Engineer: The target is a cupin domain-containing protein from Alphaproteobacteria, possibly just one domain of it.

Target sequence: MAELLVGPTPQCRNHGDYKSSDGELMVGTWDSTPYYRRAMAYRHYELMYLLDGGVTFIDAAGTEGTFVKEDIFLVEQGASCSWDSQVHVKKVYCIYRPA

Starting nanobody: QVQLVESGGGLVQPGGSLRLSCAASRSNLSFYDTGWYRQAPGKERESVASHDVFGDINYADSVKGRFTISRDNAKNTVYLQMNSLKPEDTAVYYCTTSGIYSPVPSWGQGTQVTVSS

Computed backbone of the complex, before any changes:
């Protein structure tokens, strides 16, 4: 994980609100100072609801997606994308990893 | 910030067993990836075992079949059961956690394991 960071280490906070008994579903909130993370393959589905800030994702094909406050979007399991946040970001996440 | 305290290290003869514990505070471990690393004198730190937030477990080849990682969510503790210990397992063992999105792990202080006759 740390090996994918470019530049200063961010300060992140995670607050887990719910985890299903089978461990497949997690819901929580997260926030972080700005950072750039090189492409990572997502092992799970993740619905993100941005409460503040913005982030740009770049996938393996070079397609960019920029999302801002109040956007809701899904990162699909198996997606390979980078993370680029230039401001503080806060989000609600719903993570699903089917067995 | 997660706080981690390892325990259970010590001196043991070859073929013996030890169980390492890593008690966490200030955070619920079930929302984190957890793992064990070790560092022997003059060697680089290496991953020994990992237990991610989804329940996937991985081991270094050198310990497969001998070491078992487990987690007790009620006690907020991760364990490393080490069986059939060899002199090559002598090292300081560290437990780690990382957040779901945090690129920087938290580390415990380490616990010494020495395997010698």
């Amino acid at each position: 994980m740390a090996e994918l960071l470019v530049g200063p280490t961010p300060q992140c906070r995670n607050h887990g609100d719910y985890k299903s008994s089978d461990g497949e579903l997690m819901v929580g909130t997260w926030d972080s100072t700005p950072y750039y993370r090189r492409a990572m393959a997502y092992r799970h589905y993740e619905l993100m609801y941005l409460l503040d800030g913005g982030v740009t994702f770049i996938d393996a094909a070079g397609t960019e997606g920029t999302f801002v406050k109040e956007d809701i979007f899904l990162v699909e399991q198996g997606a390979s994308c980078s993370w680029d946040s230039q401001v503080h970001v806060k989000k609600v996440y719903c993570i699903y990893r089917p067995a | 910030q997660v706080q981690l305290v390892e325990s259970g290290g010590g001196l043991v003869q070859p073929g013996g067993s030890l169980r390492l514990s890593c008690a966490a505070s200030r955070s619920n471990l079930s929302f984190y990836d957890t793992g064990w690393y070790r560092q022997a004198p003059g060697k680089e730190r290496e991953s020994v075992a990992s237990h991610d937030v989804f329940g996937d477990i991985n081991y270094a080849d050198s310990v497969k079949g001998r070491f078992t990682i487990s987690r007790d969510n009620a006690k907020n503790t991760v364990y490393l059961q080490m069986n059939s210990l060899k002199p090559e397992d002598t090292a300081v063992y560290y437990c780690t956690t990382s957040g779901i999105y945090s690129p920087v792990p938290s580390w415990g202080q380490g616990t010494q394991v020495t395997v010698s006759s």

Where is the site?

Analyst: It spans the target's N-terminus and several strands and loops, including Lys19, Met26, Arg43 and Ile95. Numbering is sequential along each chain, with no antibody scheme. The complexes are modeled, so every structure and outcome is a prediction.

Engineer: The starting nanobody is our template. Its CDR3 Ile100 touches the target's Ile95, while Pro103 contacts Met1, Leu5, Pro10 and Cys12 and hydrogen-bonds to Ala2 through its backbone. What does Ile100Val/Pro103Ala do?

Analyst: It ranks about level, so the template stays. Both smaller residues only graze the target, but the pose shifts and the binder's Phe31 gains the target's Met26, perhaps compensating.

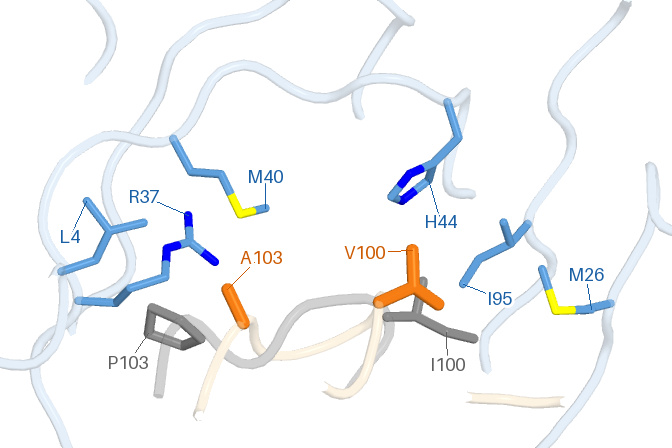
Ile100Val/Pro103Ala near target Met26, Arg37, Met40 and Ile95, with old side chains gray, new ones orange and target residues blue. Only one of the repeated predictions is pictured each time, with dashes for its possible hydrogen bonds; the text goes by what most predictions agree on, which may be fewer bonds.

Engineer: And Phe54Leu/Pro103Ala? CDR2's Phe54 lies against the target's Met26, His44, Ile95 and Arg97.

Analyst: That candidate ranks far lower, with no reliable pose to inspect. Pro103Ala is tolerated in the previous pair, so suspicion falls on losing the aromatic ring.

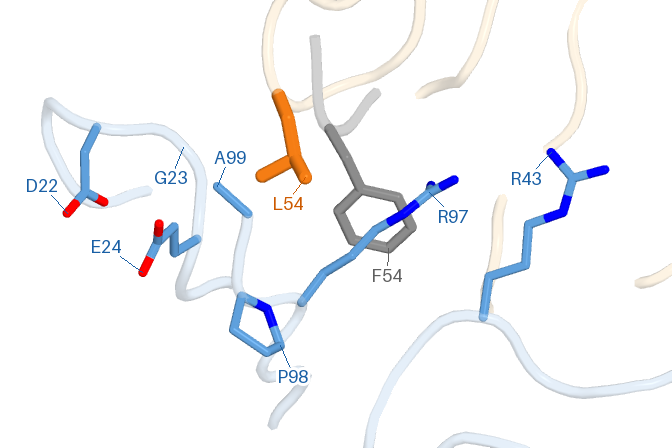
Phe54Leu near target Glu24, Arg43 and Arg97.

Engineer: What about Asp56Ile/Pro105Ile? CDR2's Asp56 forms salt bridges with the target's Arg43 and Arg97; CDR3's Pro105 has no stable contact.

Analyst: It ranks higher and becomes the template. Ile56 rests against Arg43, and Ile105 reaches the target's Cys12, Arg13 and Asn14. The pose shifts, letting the binder's Phe31 and Tyr32 hydrogen-bond to Asn14. These gains may outweigh the lost salt bridges, though neither edit is isolated.

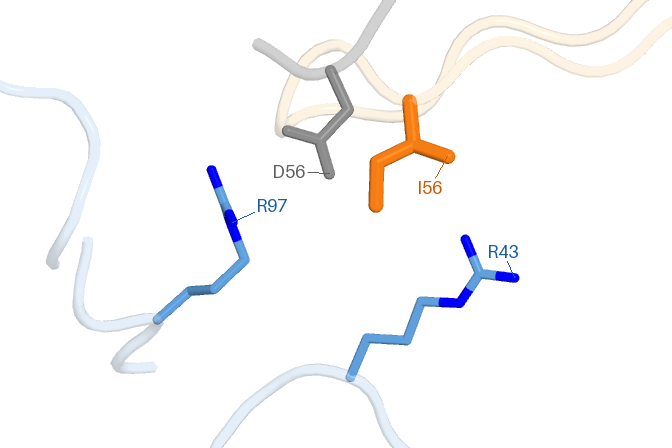
Asp56Ile with target Arg43 and Arg97.

Engineer: CDR1's Ser30 makes a backbone hydrogen bond to the target's Lys19. CDR3's Tyr101 now touches Met40, Tyr42, Arg43 and His44, bonding to Arg43's backbone. How does Ser30Ile/Tyr101Asn fare?

Analyst: The pair ranks higher, and both edits carry forward. Ile30 keeps the bond and adds packing against Lys19, whose long aliphatic stem suits a hydrophobic neighbor. Asn101 touches Met40 and hydrogen-bonds to His44. Either edit could be responsible.

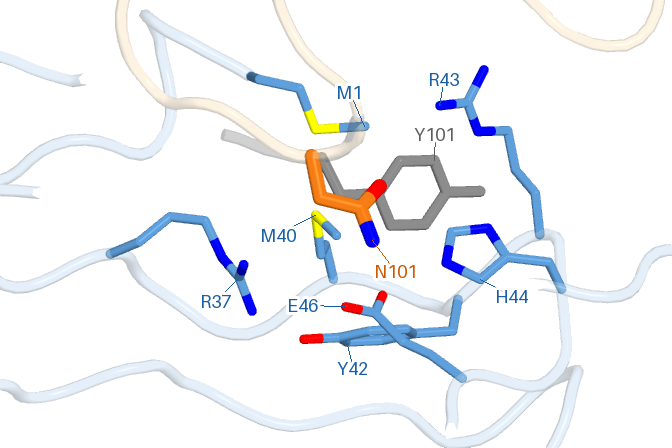
Tyr101Asn with target Met40, Tyr42, Arg43 and His44.

Engineer: And Phe31Leu/Ile100Phe? CDR1's Phe31 covers the target's Gly16, Tyr18 and Lys19 besides bonding to Asn14; Ile100 touches Met26 and Ile95.

Analyst: This one ranks far lower. Phe100 adds the target's Tyr93, but Leu31 retains only Gly16, and the binder's Tyr32 loses Asn14. The flat ring at 31 may anchor CDR1, although Phe100 could share the blame.

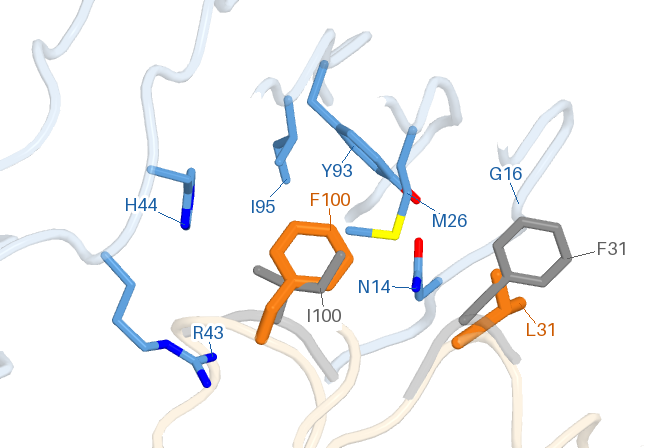
Phe31Leu/Ile100Phe with target Asn14, Gly16, Met26, Tyr93 and Ile95.

Engineer: Pro103 now sits among the target's Leu5, Pro10, Cys12 and Tyr35. What happens with Pro103Gly?

Analyst: It ranks lower. Glycine makes no lasting contact, and the pose moves. Proline probably both fills this hydrophobic patch and stiffens CDR3.

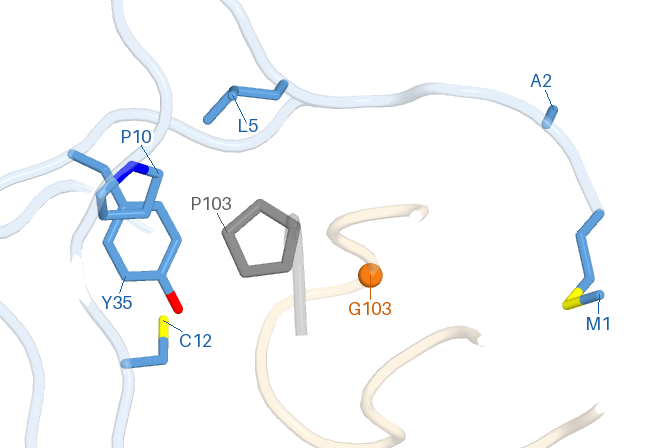
Pro103Gly with target Leu5, Pro10, Cys12 and Tyr35.

Engineer: What about Asn101Met/Pro103Met, replacing that proline and the asparagine beside the target's Met40 and His44?

Analyst: The result ranks far lower. Met101 touches Met40, Tyr42 and His44 without the hydrogen bond, and Met103 spreads to the target's Met1, Ala2 and Arg37 but loses Cys12. Two long, flexible chains may fit poorly despite touching more.

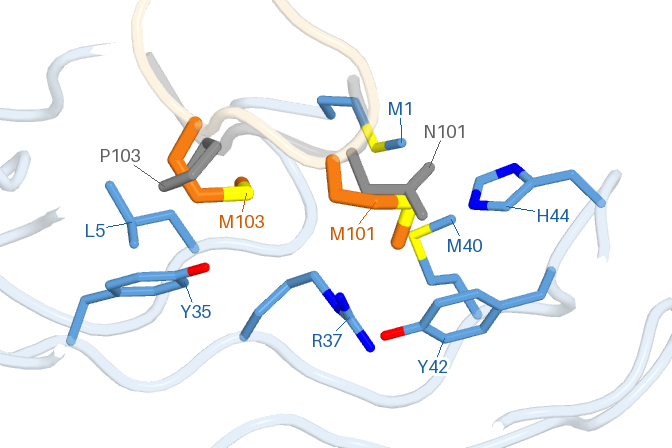
Asn101Met/Pro103Met with target Leu5, Tyr35, Met40 and His44.

Engineer: And Ile30Glu/Phe31Val? Both old residues contact the target's Lys19, with Phe31 also on Asn14, Gly16 and Tyr18.

Analyst: It ranks far lower than the template. Glu30 keeps the Lys19 contacts but forms no salt bridge. Val31 only brushes Asn14 and Gly16, and the binder's Tyr32 again loses Asn14, pointing toward the missing ring.

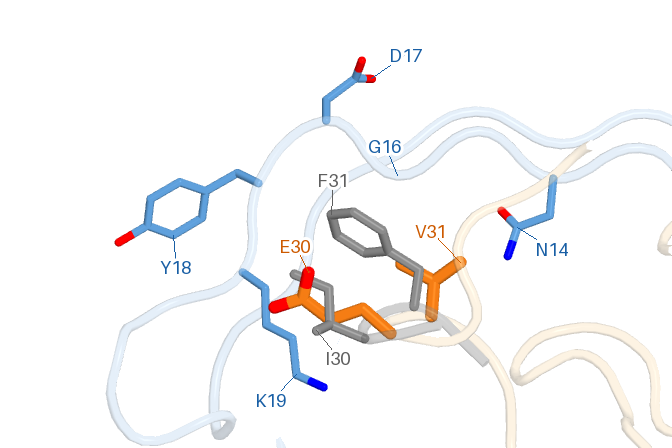
Ile30Glu/Phe31Val with target Asn14, Gly16, Tyr18 and Lys19.

Engineer: How does Pro103Met do alone, in proline's patch around the target's Leu5 and Cys12?

Analyst: Alone, it ranks lower. Methionine gains Met1 and Arg37 but loses Cys12, while the binder's Ile100 and Asn101 leave the target's Met26 and Met40. That suggests proline helps position its neighbors.

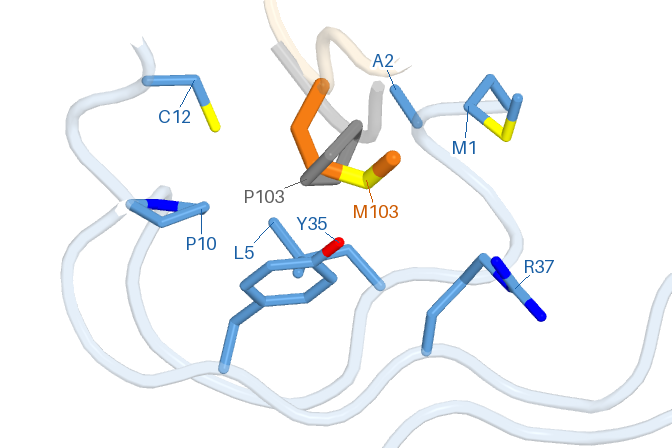
Pro103Met with target Met1, Leu5, Cys12, Tyr35 and Arg37.

Engineer: CDR2's Val53 touches the target's Met26 and bonds through its backbone to Lys19. What about Val53Gln?

Analyst: Glutamine ranks lower. Both interactions persist, so the contacts don't explain it. A compact hydrophobic residue may simply suit methionine better.

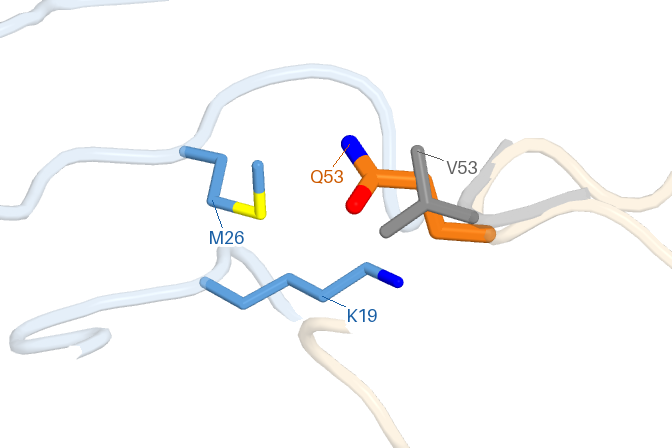
Val53Gln with target Lys19 and Met26.

Engineer: And Asn101Tyr, restoring the original residue where asparagine meets the target's Met40 and His44?

Analyst: The reversal ranks lower, which isolates asparagine's advantage. Tyrosine keeps both interactions and adds Tyr42 and Arg43, including a hydrogen bond. Its bulk may carry a cost that contacts don't reveal.

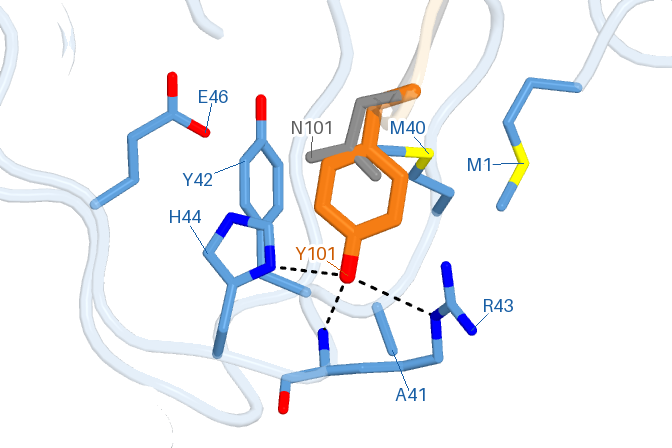
Asn101Tyr with target Met40, Tyr42, Arg43 and His44.

Engineer: In CDR1, Tyr32 lies against the target's Asn14 and hydrogen-bonds to its backbone, while Asp33 has no regular partner. What does Tyr32Phe/Asp33Tyr give?

Analyst: A candidate that ranks far lower. Neither new residue holds a contact. Losing the hydroxyl that tethers Asn14 is a plausible cause, but the added bulk at 33 could also matter.

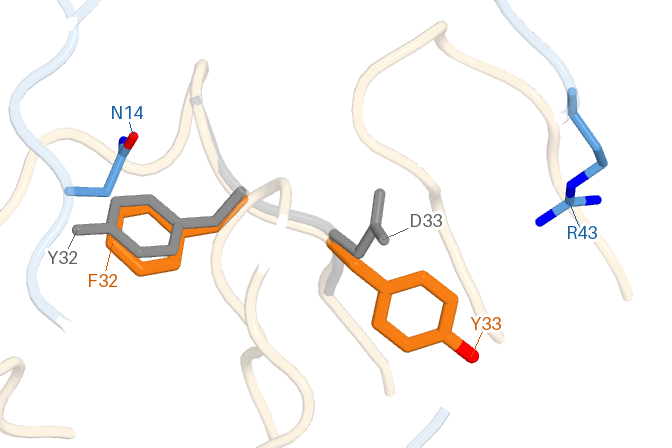
Tyr32Phe/Asp33Tyr with target Asn14 and Arg43.

Engineer: And Phe31Asn/Phe54Leu? One ring sits by the target's Tyr18 and Lys19, the other by His44, Ile95 and Arg97.

Analyst: Together they rank far lower, and the pose shifts. Leu54 keeps its neighbors and adds a backbone bond to Arg97, but Asn31 disengages and the binder's Tyr32 loses Asn14. Position 31 looks likelier to be the cause, though Leu54 isn't cleared.

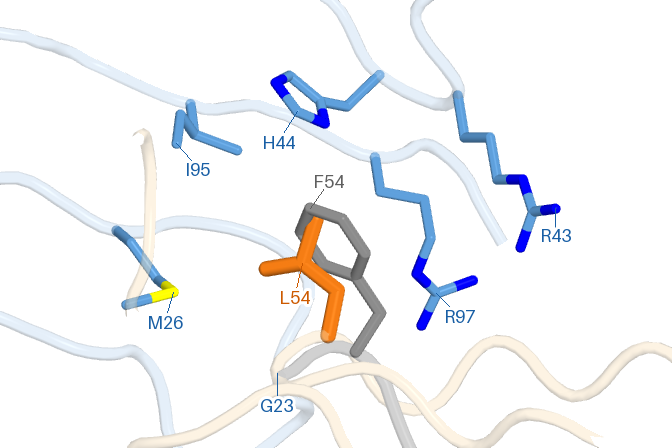
Phe54Leu with target Met26, His44, Ile95 and Arg97.

Engineer: What about Pro103Ile, against the target's Leu5, Pro10, Cys12 and Tyr35?

Analyst: Isoleucine ranks lower. It keeps all but Tyr35, while the binder's Ile100 and Asn101 move toward the target's Trp30. Hydrophobicity alone apparently can't replace proline's shape in this template.

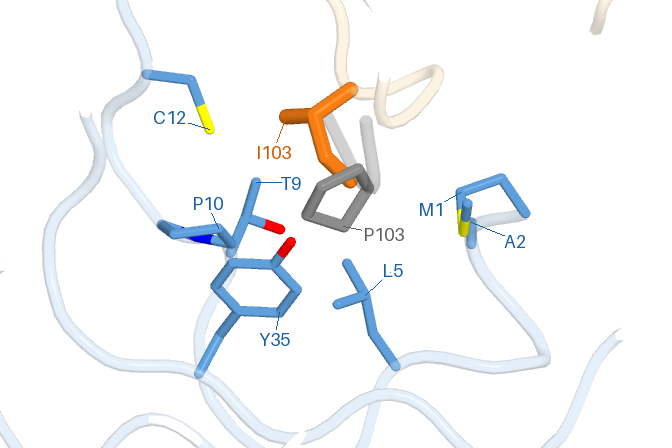
Pro103Ile with target Leu5, Pro10, Cys12 and Tyr35.

Engineer: And Asn101Gly/Ser102Gly? Asn101 has the target's Met40 and His44, while its neighbor Ser102 only skims Met1 and Cys12.

Analyst: The rank is essentially unchanged, and the template stays. The glycines make only faint contact, while the binder's Phe31 and Ile56 regain the target's Met26 and Arg43. Modest size at 101 may matter more than the hydrogen bond.

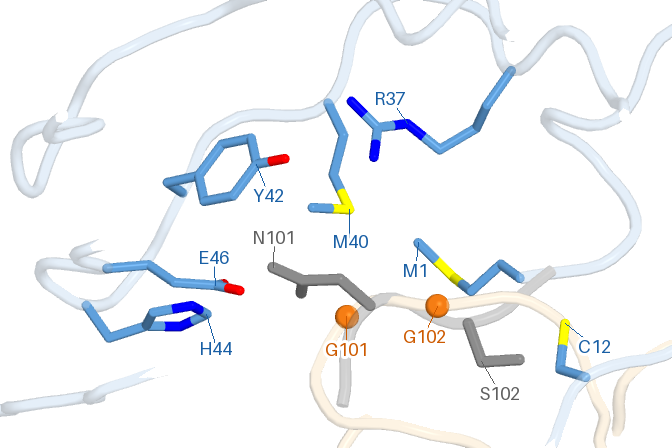
Asn101Gly/Ser102Gly with target Met1, Arg37, Met40 and His44.

Engineer: CDR2's Asn58 makes no consistent contact with the target. What does Asn58Asp do?

Analyst: It ranks higher and becomes the template. Asp58 forms a salt bridge with the target's Arg43, so the added charge likely helps with little change in size. The binder's framework Tyr37 also gains hydrogen bonds to the backbone of the target's Met1 and Ala2.

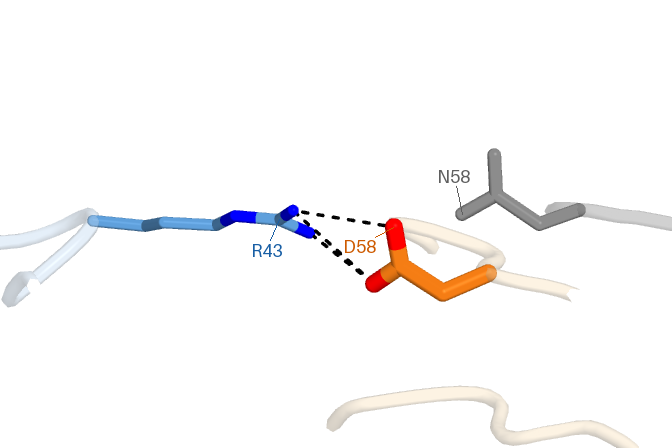
Asn58Asp with target Arg43.

Engineer: Which design is best overall?

Analyst: That one, carrying Ser30Ile/Asp56Ile/Asn58Asp/Tyr101Asn/Pro105Ile. It ranks far higher than the start, with a confidently predicted interface.

Final sequence: QVQLVESGGGLVQPGGSLRLSCAASRSNLIFYDTGWYRQAPGKERESVASHDVFGIIDYADSVKGRFTISRDNAKNTVYLQMNSLKPEDTAVYYCTTSGINSPVISWGQGTQVTVSS

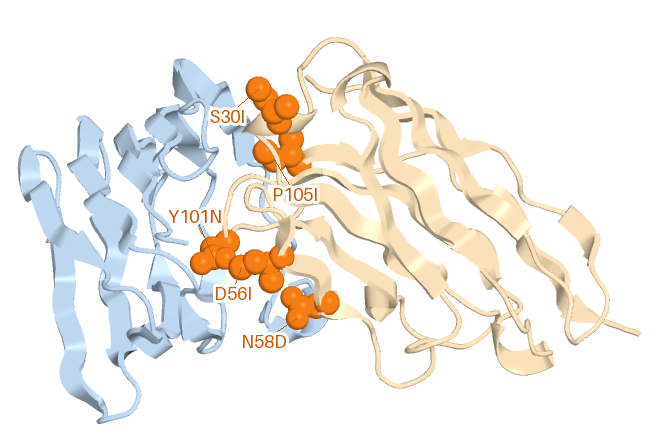
The final complex, with the target pale blue, the binder pale orange and side chains that differ from the start as orange spheres.

Engineer: So what does this target want from a binder?

Analyst: The predictions favor aromatic residues in CDR1: Phe31 over the target's Gly16, Tyr18 and Lys19, and Tyr32 bonding to Asn14. In CDR2 they favor compact Val53 against Met26, probably Phe54 against His44 and Ile95, and acidic Asp58 facing Arg43. In CDR3 they favor a modest side chain at 101 near Met40, and Pro103 in the patch around Leu5 and Tyr35. Isoleucines at 30, 56 and 105 add packing, though each arrives with another edit.

Candidates rank lower when they remove the rings at 31 or 54 or the hydroxyl at 32, always in paired edits. The predictions also discourage glutamine at 53, bulk at 101, and glycine or larger hydrophobic residues at 103, even where a replacement touches more of the target.